Target, ribonuclease VapC from Bacteroidota: MKKYLLDTNICIYYLNGKFSLDTKIEEIGLDNCFVSEITIAELKFGAENSLYVERNRQVVSSFQSKIQIIPIFGALDFYAKEKSRLRKSGISVDEFDLLIGATAVTNGLIMVTNNQSHFRVIDNIEIADWTVKV

Starting nanobody, numbered sequentially along the chain: QVQLVESGGGLVQAGGSLRLSCAASGFTVSDAENGWYRQAPGKQRELVAAIFVTGDTYYADFVKGRFTISRGNAKNTVYLQMNSLSVEDTAVYYCATSARTGDRGYPKIYWGQGTQVTVSS

Predicted structure:
Amino acid sequence: MKKYLLDTNICIYYLNGKFSLDTKIEEIGLDNCFVSEITIAELKFGAENSLYVERNRQVVSSFQSKIQIIPIFGALDFYAKEKSRLRKSGISVDEFDLLIGATAVTNGLIMVTNNQSHFRVIDNIEIADWTVKV
Amino acid sequence: QVQLVESGGGLVQAGGSLRLSCAASGFTVSDAENGWYRQAPGKQRELVAAIFVTGDTYYADFVKGRFTISRGNAKNTVYLQMNSLSVEDTAVYYCATSARTGDRGYPKIYWGQGTQVTVSS
Repeated sequence: MKKYLLDTNICIYYLNGKFSLDTKIEEIGLDNCFVSEITIAELKFGAENSLYVERNRQVVSSFQSKIQIIPIFGALDFYAKEKSRLRKSGISVDEFDLLIGATAVTNGLIMVTNNQSHFRVIDNIEIADWTVKV
Repeated sequence: QVQLVESGGGLVQAGGSLRLSCAASGFTVSDAENGWYRQAPGKQRELVAAIFVTGDTYYADFVKGRFTISRGNAKNTVYLQMNSLSVEDTAVYYCATSARTGDRGYPKIYWGQGTQVTVSS
């Protein structure tokens, strides 16, 4: 049974009703979908940096209460090794993307993103893009 | 480079109507949270109306029933139809957006230059 880690952009698209992601997540099953606590932090910042903060806080709080959240602590060894490897190869990766991708790999999750190039450099990562039409 | 250009302000007599327009570039209005704020002399800037990505709307208590926010996706423009204007509506009106213009996963707030609305008795 396949299990998925949703990146922050996918979560935003889902919350905004884009790309039929509500239908996709219904097919997959919410029990098979996870987010990093880094993604939750990014969603919370987005709410604070919005025009109507209180409404957006409630949207994030509701999403947070329904989705399974993975702490980053168990991914830190992989993150450190991977960051070192990539730096020695001259490859730059956003810190949050690396932490999120490391979480996917160490928990055996498929990374769901519309920015595949941001994650493809991470060893052993499996990627899906749910924003592409079939 | 996000730009917001307001138009449609001016002088109007009490009871009159104005339609404000906010032409947007650098993002798609239907993918962003858009709103109108106003600031009267000596007052703080306050939210008047917002339209969310979902199409849902919000109106401040003082403007409910008189103003309507909308978006014209073909022209990438946000509108504020203001009816039954009173002197208390005199202010500079600002278009604002919370738009995502990169792959960082969070929005940035952008402001227009403002358009003056003056309601005479």

All structures and outcomes here are computed, with each effect judged by how a predicted interface scores and nothing measured in a lab.

## Trial 1: E33→Y

Problem: In the binder's CDR1, E33 rests against target L51 and hydrogen-bonds to its backbone and to target N56. What does E33→Y do?

Solution: The variant scores far below the starting design, which remains the current lead. It cannot be placed reliably on the target, so its contacts are unknown. A bulky ring may be unable to reproduce glutamate's hydrogen bonds.

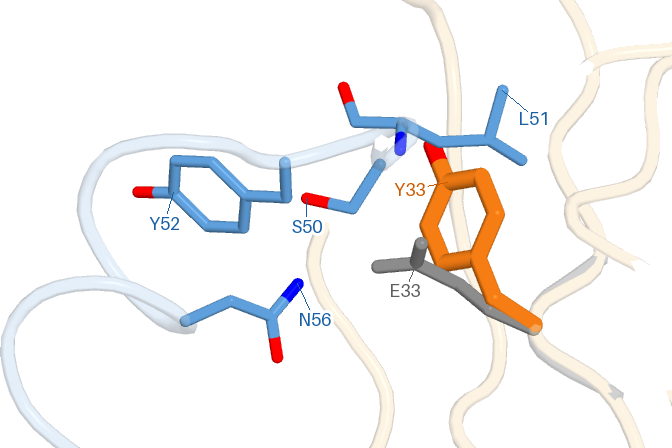
E33→Y, laid onto the earlier pose, near target S50, L51, Y52 and N56, with the old side chain gray, the new one orange and target residues blue. The close-ups each come from a single predicted structure, whose polar contacts are dashed; the description keeps to bonds found in a majority of the models.

## Trial 2: D103→P

Problem: D103, in the binder's CDR3, only grazes target N9, N115 and H118. Will D103→P matter?

Solution: Predicted binding is stronger, and the change is kept. Proline makes no lasting contact with the target, but its neighbor R104 now lies against target F96. The ring may restrict the loop to a shape that presents this arginine well.

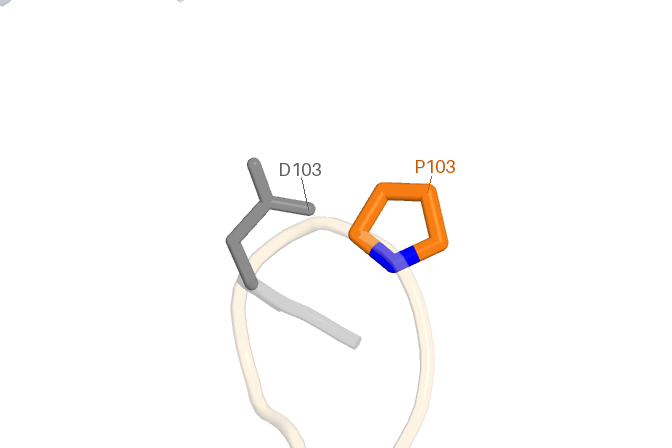
D103→P, with the earlier binder laid onto the new pose.

## Trial 3: V53→I

Problem: The binder's V53, in CDR2, sits against target N16. How does V53→I, which adds a carbon, fare?

Solution: It underperforms the current lead in silico, so valine stays. Isoleucine meets the same N16, and the contacts do not explain the loss.

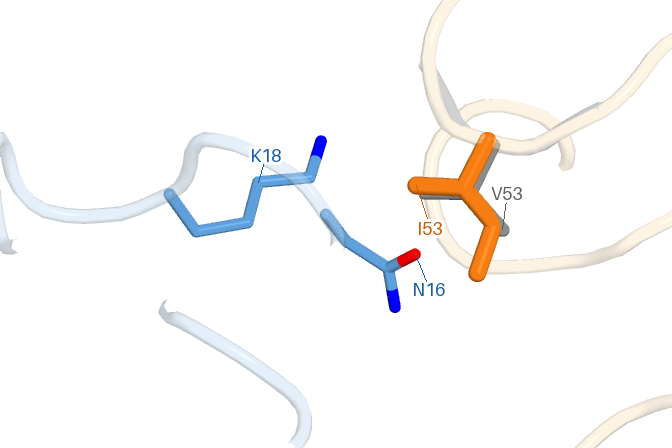
V53→I beside target N16 and K18.

## Trial 4: R104→L

Problem: R104, in the binder's CDR3, forms salt bridges with target E42, D94 and D97 and presses against D94 and F96. What follows from R104→L?

Solution: The result is a far poorer predicted binder and is discarded. Leucine holds no stable contact with the target. Shorter and uncharged, it presumably offers little to an acidic cluster that suits arginine's reach and positive charge.

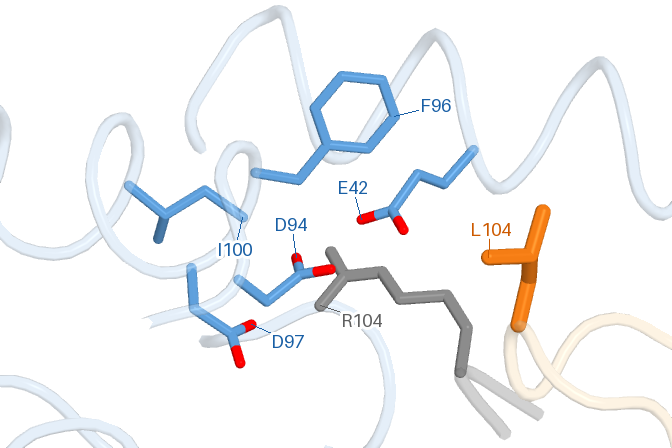
R104→L with target E42, D94, F96, D97 and I100.

## Trial 5: Y106→F

Problem: In the same binder loop, Y106 lies against target E42 and F45 and hydrogen-bonds to E42. What happens when Y106→F removes its hydroxyl?

Solution: Predicted binding is weaker, and tyrosine is retained. Phenylalanine still meets E42 and F45 and adds target F96, but the hydrogen bond is gone. Binder R104 shifts its packing from F96 to target D97, and binder E33 gains a backbone bond to target Y52. The hydroxyl's bond is probably worth more than these gains.

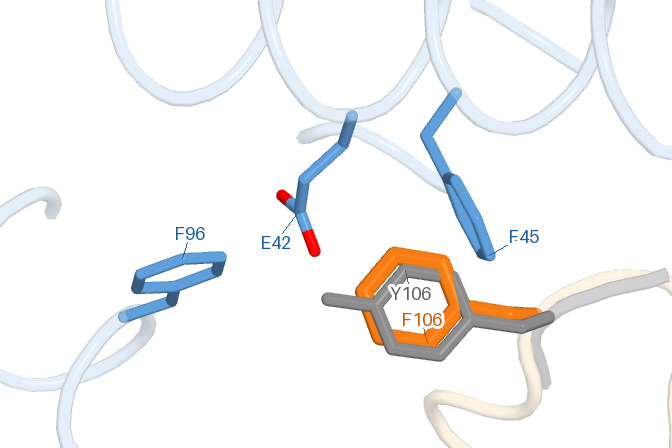
Y106→F with target E42, F45 and F96.

## Trial 6: S98→T

Problem: S98, in the binder's CDR3, hydrogen-bonds to the backbone of target N49. What comes of adding a methyl group through S98→T?

Solution: This design is superior by the score and becomes the current lead, carrying D103→P/S98→T. Threonine nestles against target S50 and bonds to the backbone of target L51 instead. Binder Y37 gives up its own bond to that backbone, and binder A96 loses its packing with L51. Threonine likely suits the site by adding surface while staying compact and keeping a hydroxyl.

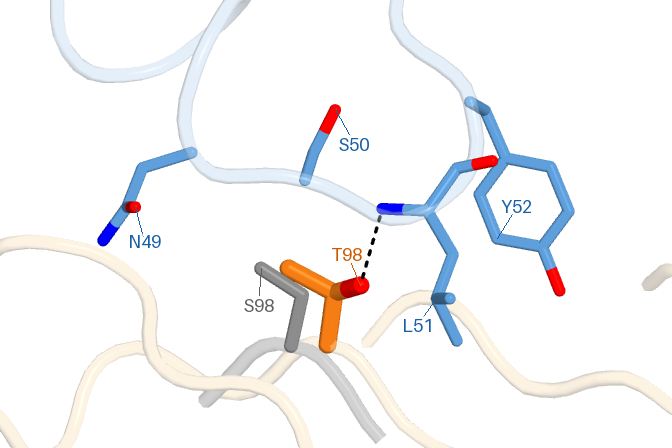
S98→T alongside target N49, S50, L51 and Y52.

## Trial 7: P107→S

Problem: The binder's P107, in CDR3, fits against target G46 and N49, and its backbone hydrogen-bonds to N49. How does P107→S compare?

Solution: It scores far below the current lead and is dropped. Serine keeps the backbone bond but loses the packing. Binder Y106 also loses its bond to target E42, and contacts shift from target Y52 toward L51. Proline's ring probably fills the space over the helix's glycine while steadying CDR3.

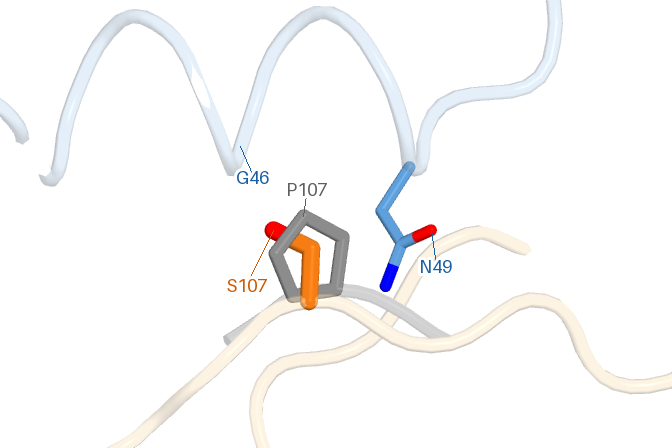
P107→S facing target G46 and N49.

## Trial 8: F52→V

Problem: The binder's F52, in CDR2, leans on the target's Y52 and R55. What is the effect of F52→V, smaller but still hydrophobic?

Solution: Predicted binding is much weaker, so phenylalanine stays. Valine reaches only R55, and binder E33 and A50 also stop packing against target Y52, although E33 gains backbone hydrogen bonds. The large ring seems to help seat that tyrosine against the binder.

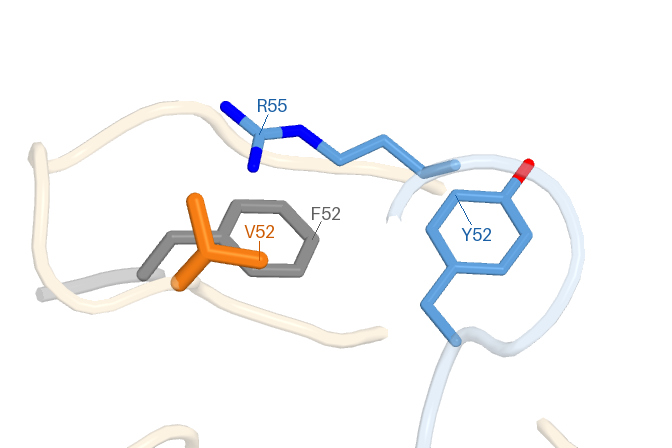
F52→V with target Y52 and R55.

## Trial 9: T98→M

Problem: Binder T98 touches target S50 and bonds to the backbone of target L51. Where does the longer side chain of T98→M leave the design?

Solution: It is far inferior by the score, and threonine remains. Methionine still touches S50 but loses the hydrogen bond, and among other shifts binder Y106 loses its bond to target E42. This suggests that the site favors a short side chain with a hydroxyl.

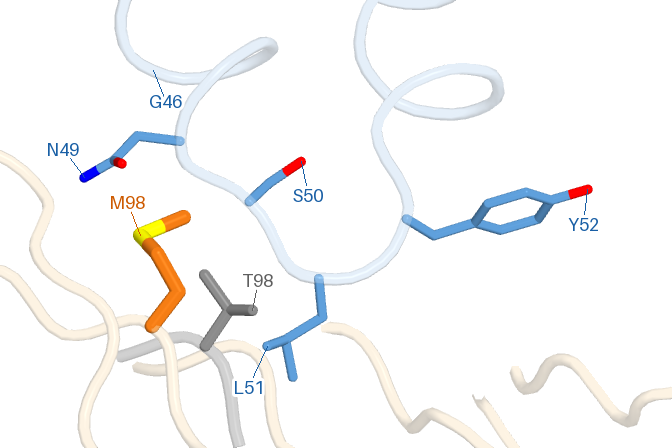
T98→M near target G46, N49, S50, L51 and Y52.

## Trial 10: G35→A

Problem: G35, in the binder's CDR1, just brushes target Y52. What does G35→A bring?

Solution: The variant is a poorer predicted binder and is set aside. Alanine only skims target L51, while binder A96 regains packing with that leucine. The contacts give no clear cause, though the methyl might crowd a close fit.

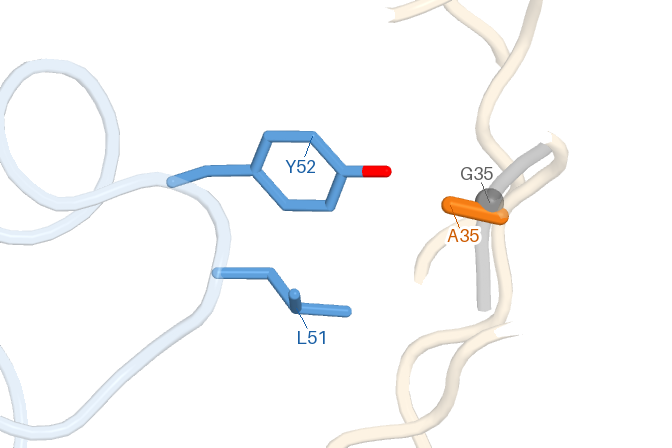
G35→A near target L51 and Y52.

## Trial 11: A96→I

Problem: At the base of the binder's CDR3, A96 makes only faint contact with target L51. How does A96→I, a larger hydrophobic partner, perform?

Solution: In silico it underperforms the current lead by a wide margin, so alanine is kept. Isoleucine does pack against L51, but the binder's framework residue W111 no longer does. The added bulk may push the leucine away from an existing partner.

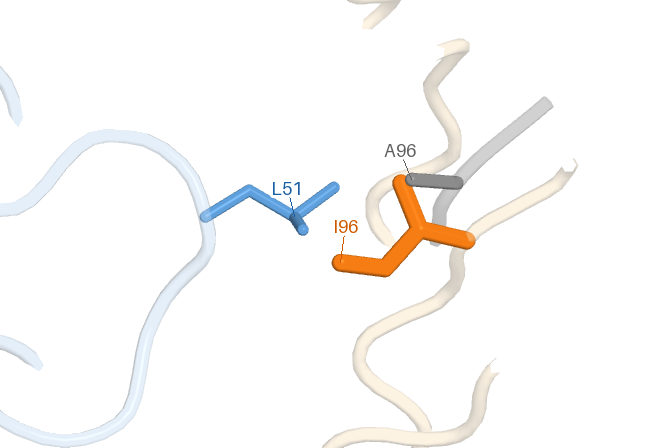
A96→I next to target L51.

## Trial 12: V53→Q

Problem: Binder V53 still rests on target N16. What happens when V53→Q sets a polar amide beside that asparagine?

Solution: The variant scores about level with the current lead, which is unchanged. Glutamine also rests on N16, with no new hydrogen bond. Since it is tolerated where isoleucine scores lower, size alone is unlikely to govern this position.

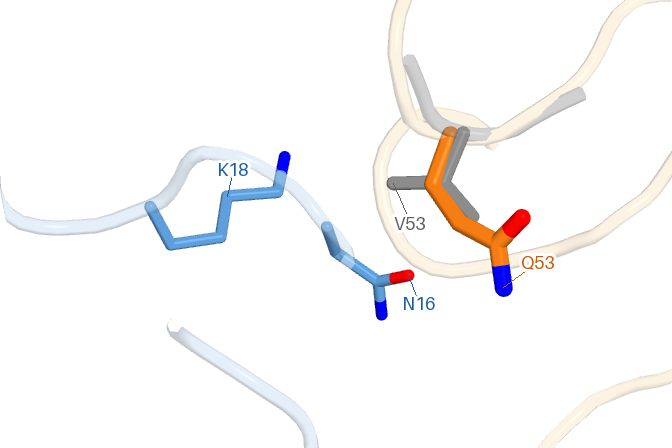
V53→Q beside target N16 and K18.

## Trial 13: A96→M

Problem: Binder A96 scarcely reaches target L51. What does A96→M, with a flexible, unbranched side chain, do here?

Solution: Predicted binding is weaker, and alanine again stays. Methionine packs against L51, and binder E33 and Y37 gain bonds to its backbone. However, binder E33 and A50 lose their packing with target Y52, as does binder I109 with target S50. Bulk here appears to disturb neighboring contacts, with flexibility perhaps making methionine less costly than isoleucine.

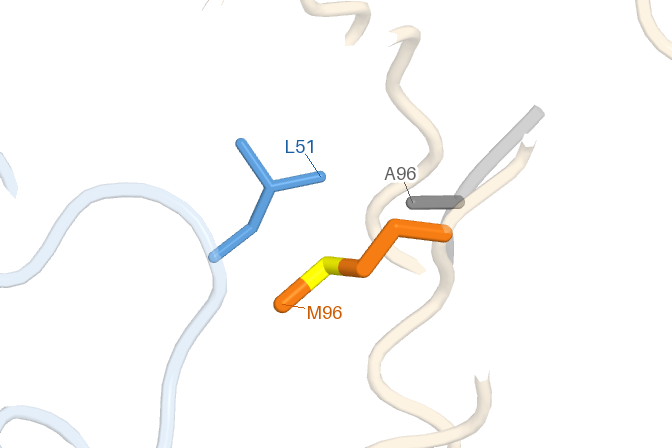
A96→M next to target L51.

## Trial 14: E33→S

Problem: In the current lead, binder E33 lies along target Y52 and hydrogen-bonds to target N56. How does E33→S, small and polar, turn out?

Solution: It yields a much poorer predicted binder and is not adopted. Serine loses both contacts and merely grazes target L51, though binder Y37 and A96 regain interactions with that leucine. With tyrosine also scoring far lower, the position probably depends on glutamate's particular reach and its carboxylate.

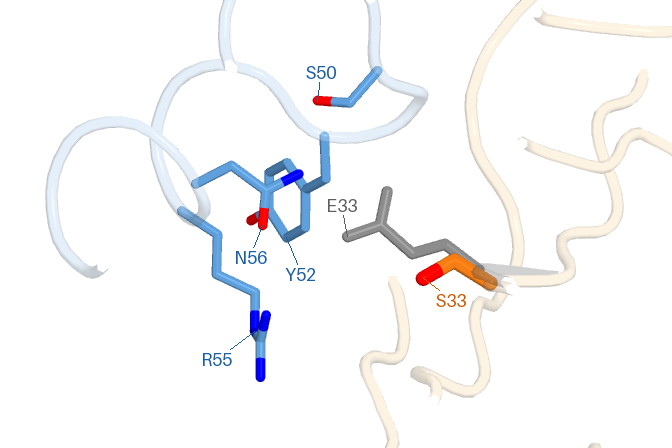
E33→S near target S50, Y52, R55 and N56.

## Trial 15: P107→A

Problem: Binder P107 covers target G46 and N49 and bonds to N49 through its backbone. What results from P107→A, which is nonpolar but has no ring?

Solution: The design scores far below the current lead, and proline stays. Like serine, alanine keeps only the backbone bond, and binder E33, L47 and A50 lose their packing with target Y52. The missing ring is therefore a likelier cause of both results than serine's polarity.

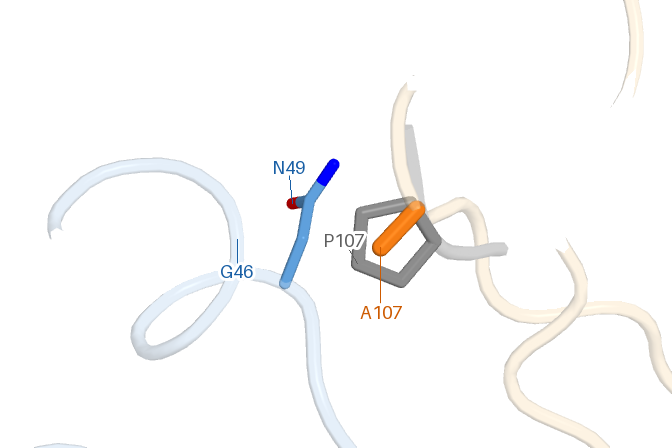
P107→A facing target G46 and N49.

## What the target wants from a binder

The best design carries D103→P/S98→T, scores far above the start and has a confidently predicted interface.

Final sequence: QVQLVESGGGLVQAGGSLRLSCAASGFTVSDAENGWYRQAPGKQRELVAAIFVTGDTYYADFVKGRFTISRGNAKNTVYLQMNSLSVEDTAVYYCATTARTGPRGYPKIYWGQGTQVTVSS

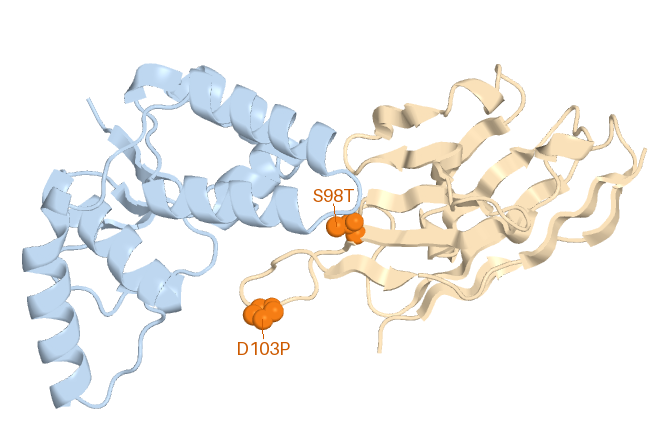
The final complex, with the target pale blue, the binder pale orange and the side chains of D103→P/S98→T as orange spheres.

In CDR3, the predictions favor a long, positive arginine at 104 facing target E42, D94 and D97, and a tyrosine at 106 whose hydroxyl reaches E42. They favor proline at 107, against target G46 and N49, and at 103, where it probably shapes the loop.

Around the target's S50, L51 and Y52, they favor a compact threonine at binder position 98 to bond with the backbone, an aromatic phenylalanine at 52, and a glutamate at 33 that extends to target N56. Binder positions 35 and 96 score best when left small, while 53 accepts valine or glutamine more readily than isoleucine.

By these predictions, the things to avoid are removing the charge at 104, the hydroxyl at 98 or 106, or the ring at 52 or 107, replacing E33, and adding bulk at 35 or 96. A new contact with target L51 can come at the expense of others, so each needs weighing against what the rest of the modelled interface loses.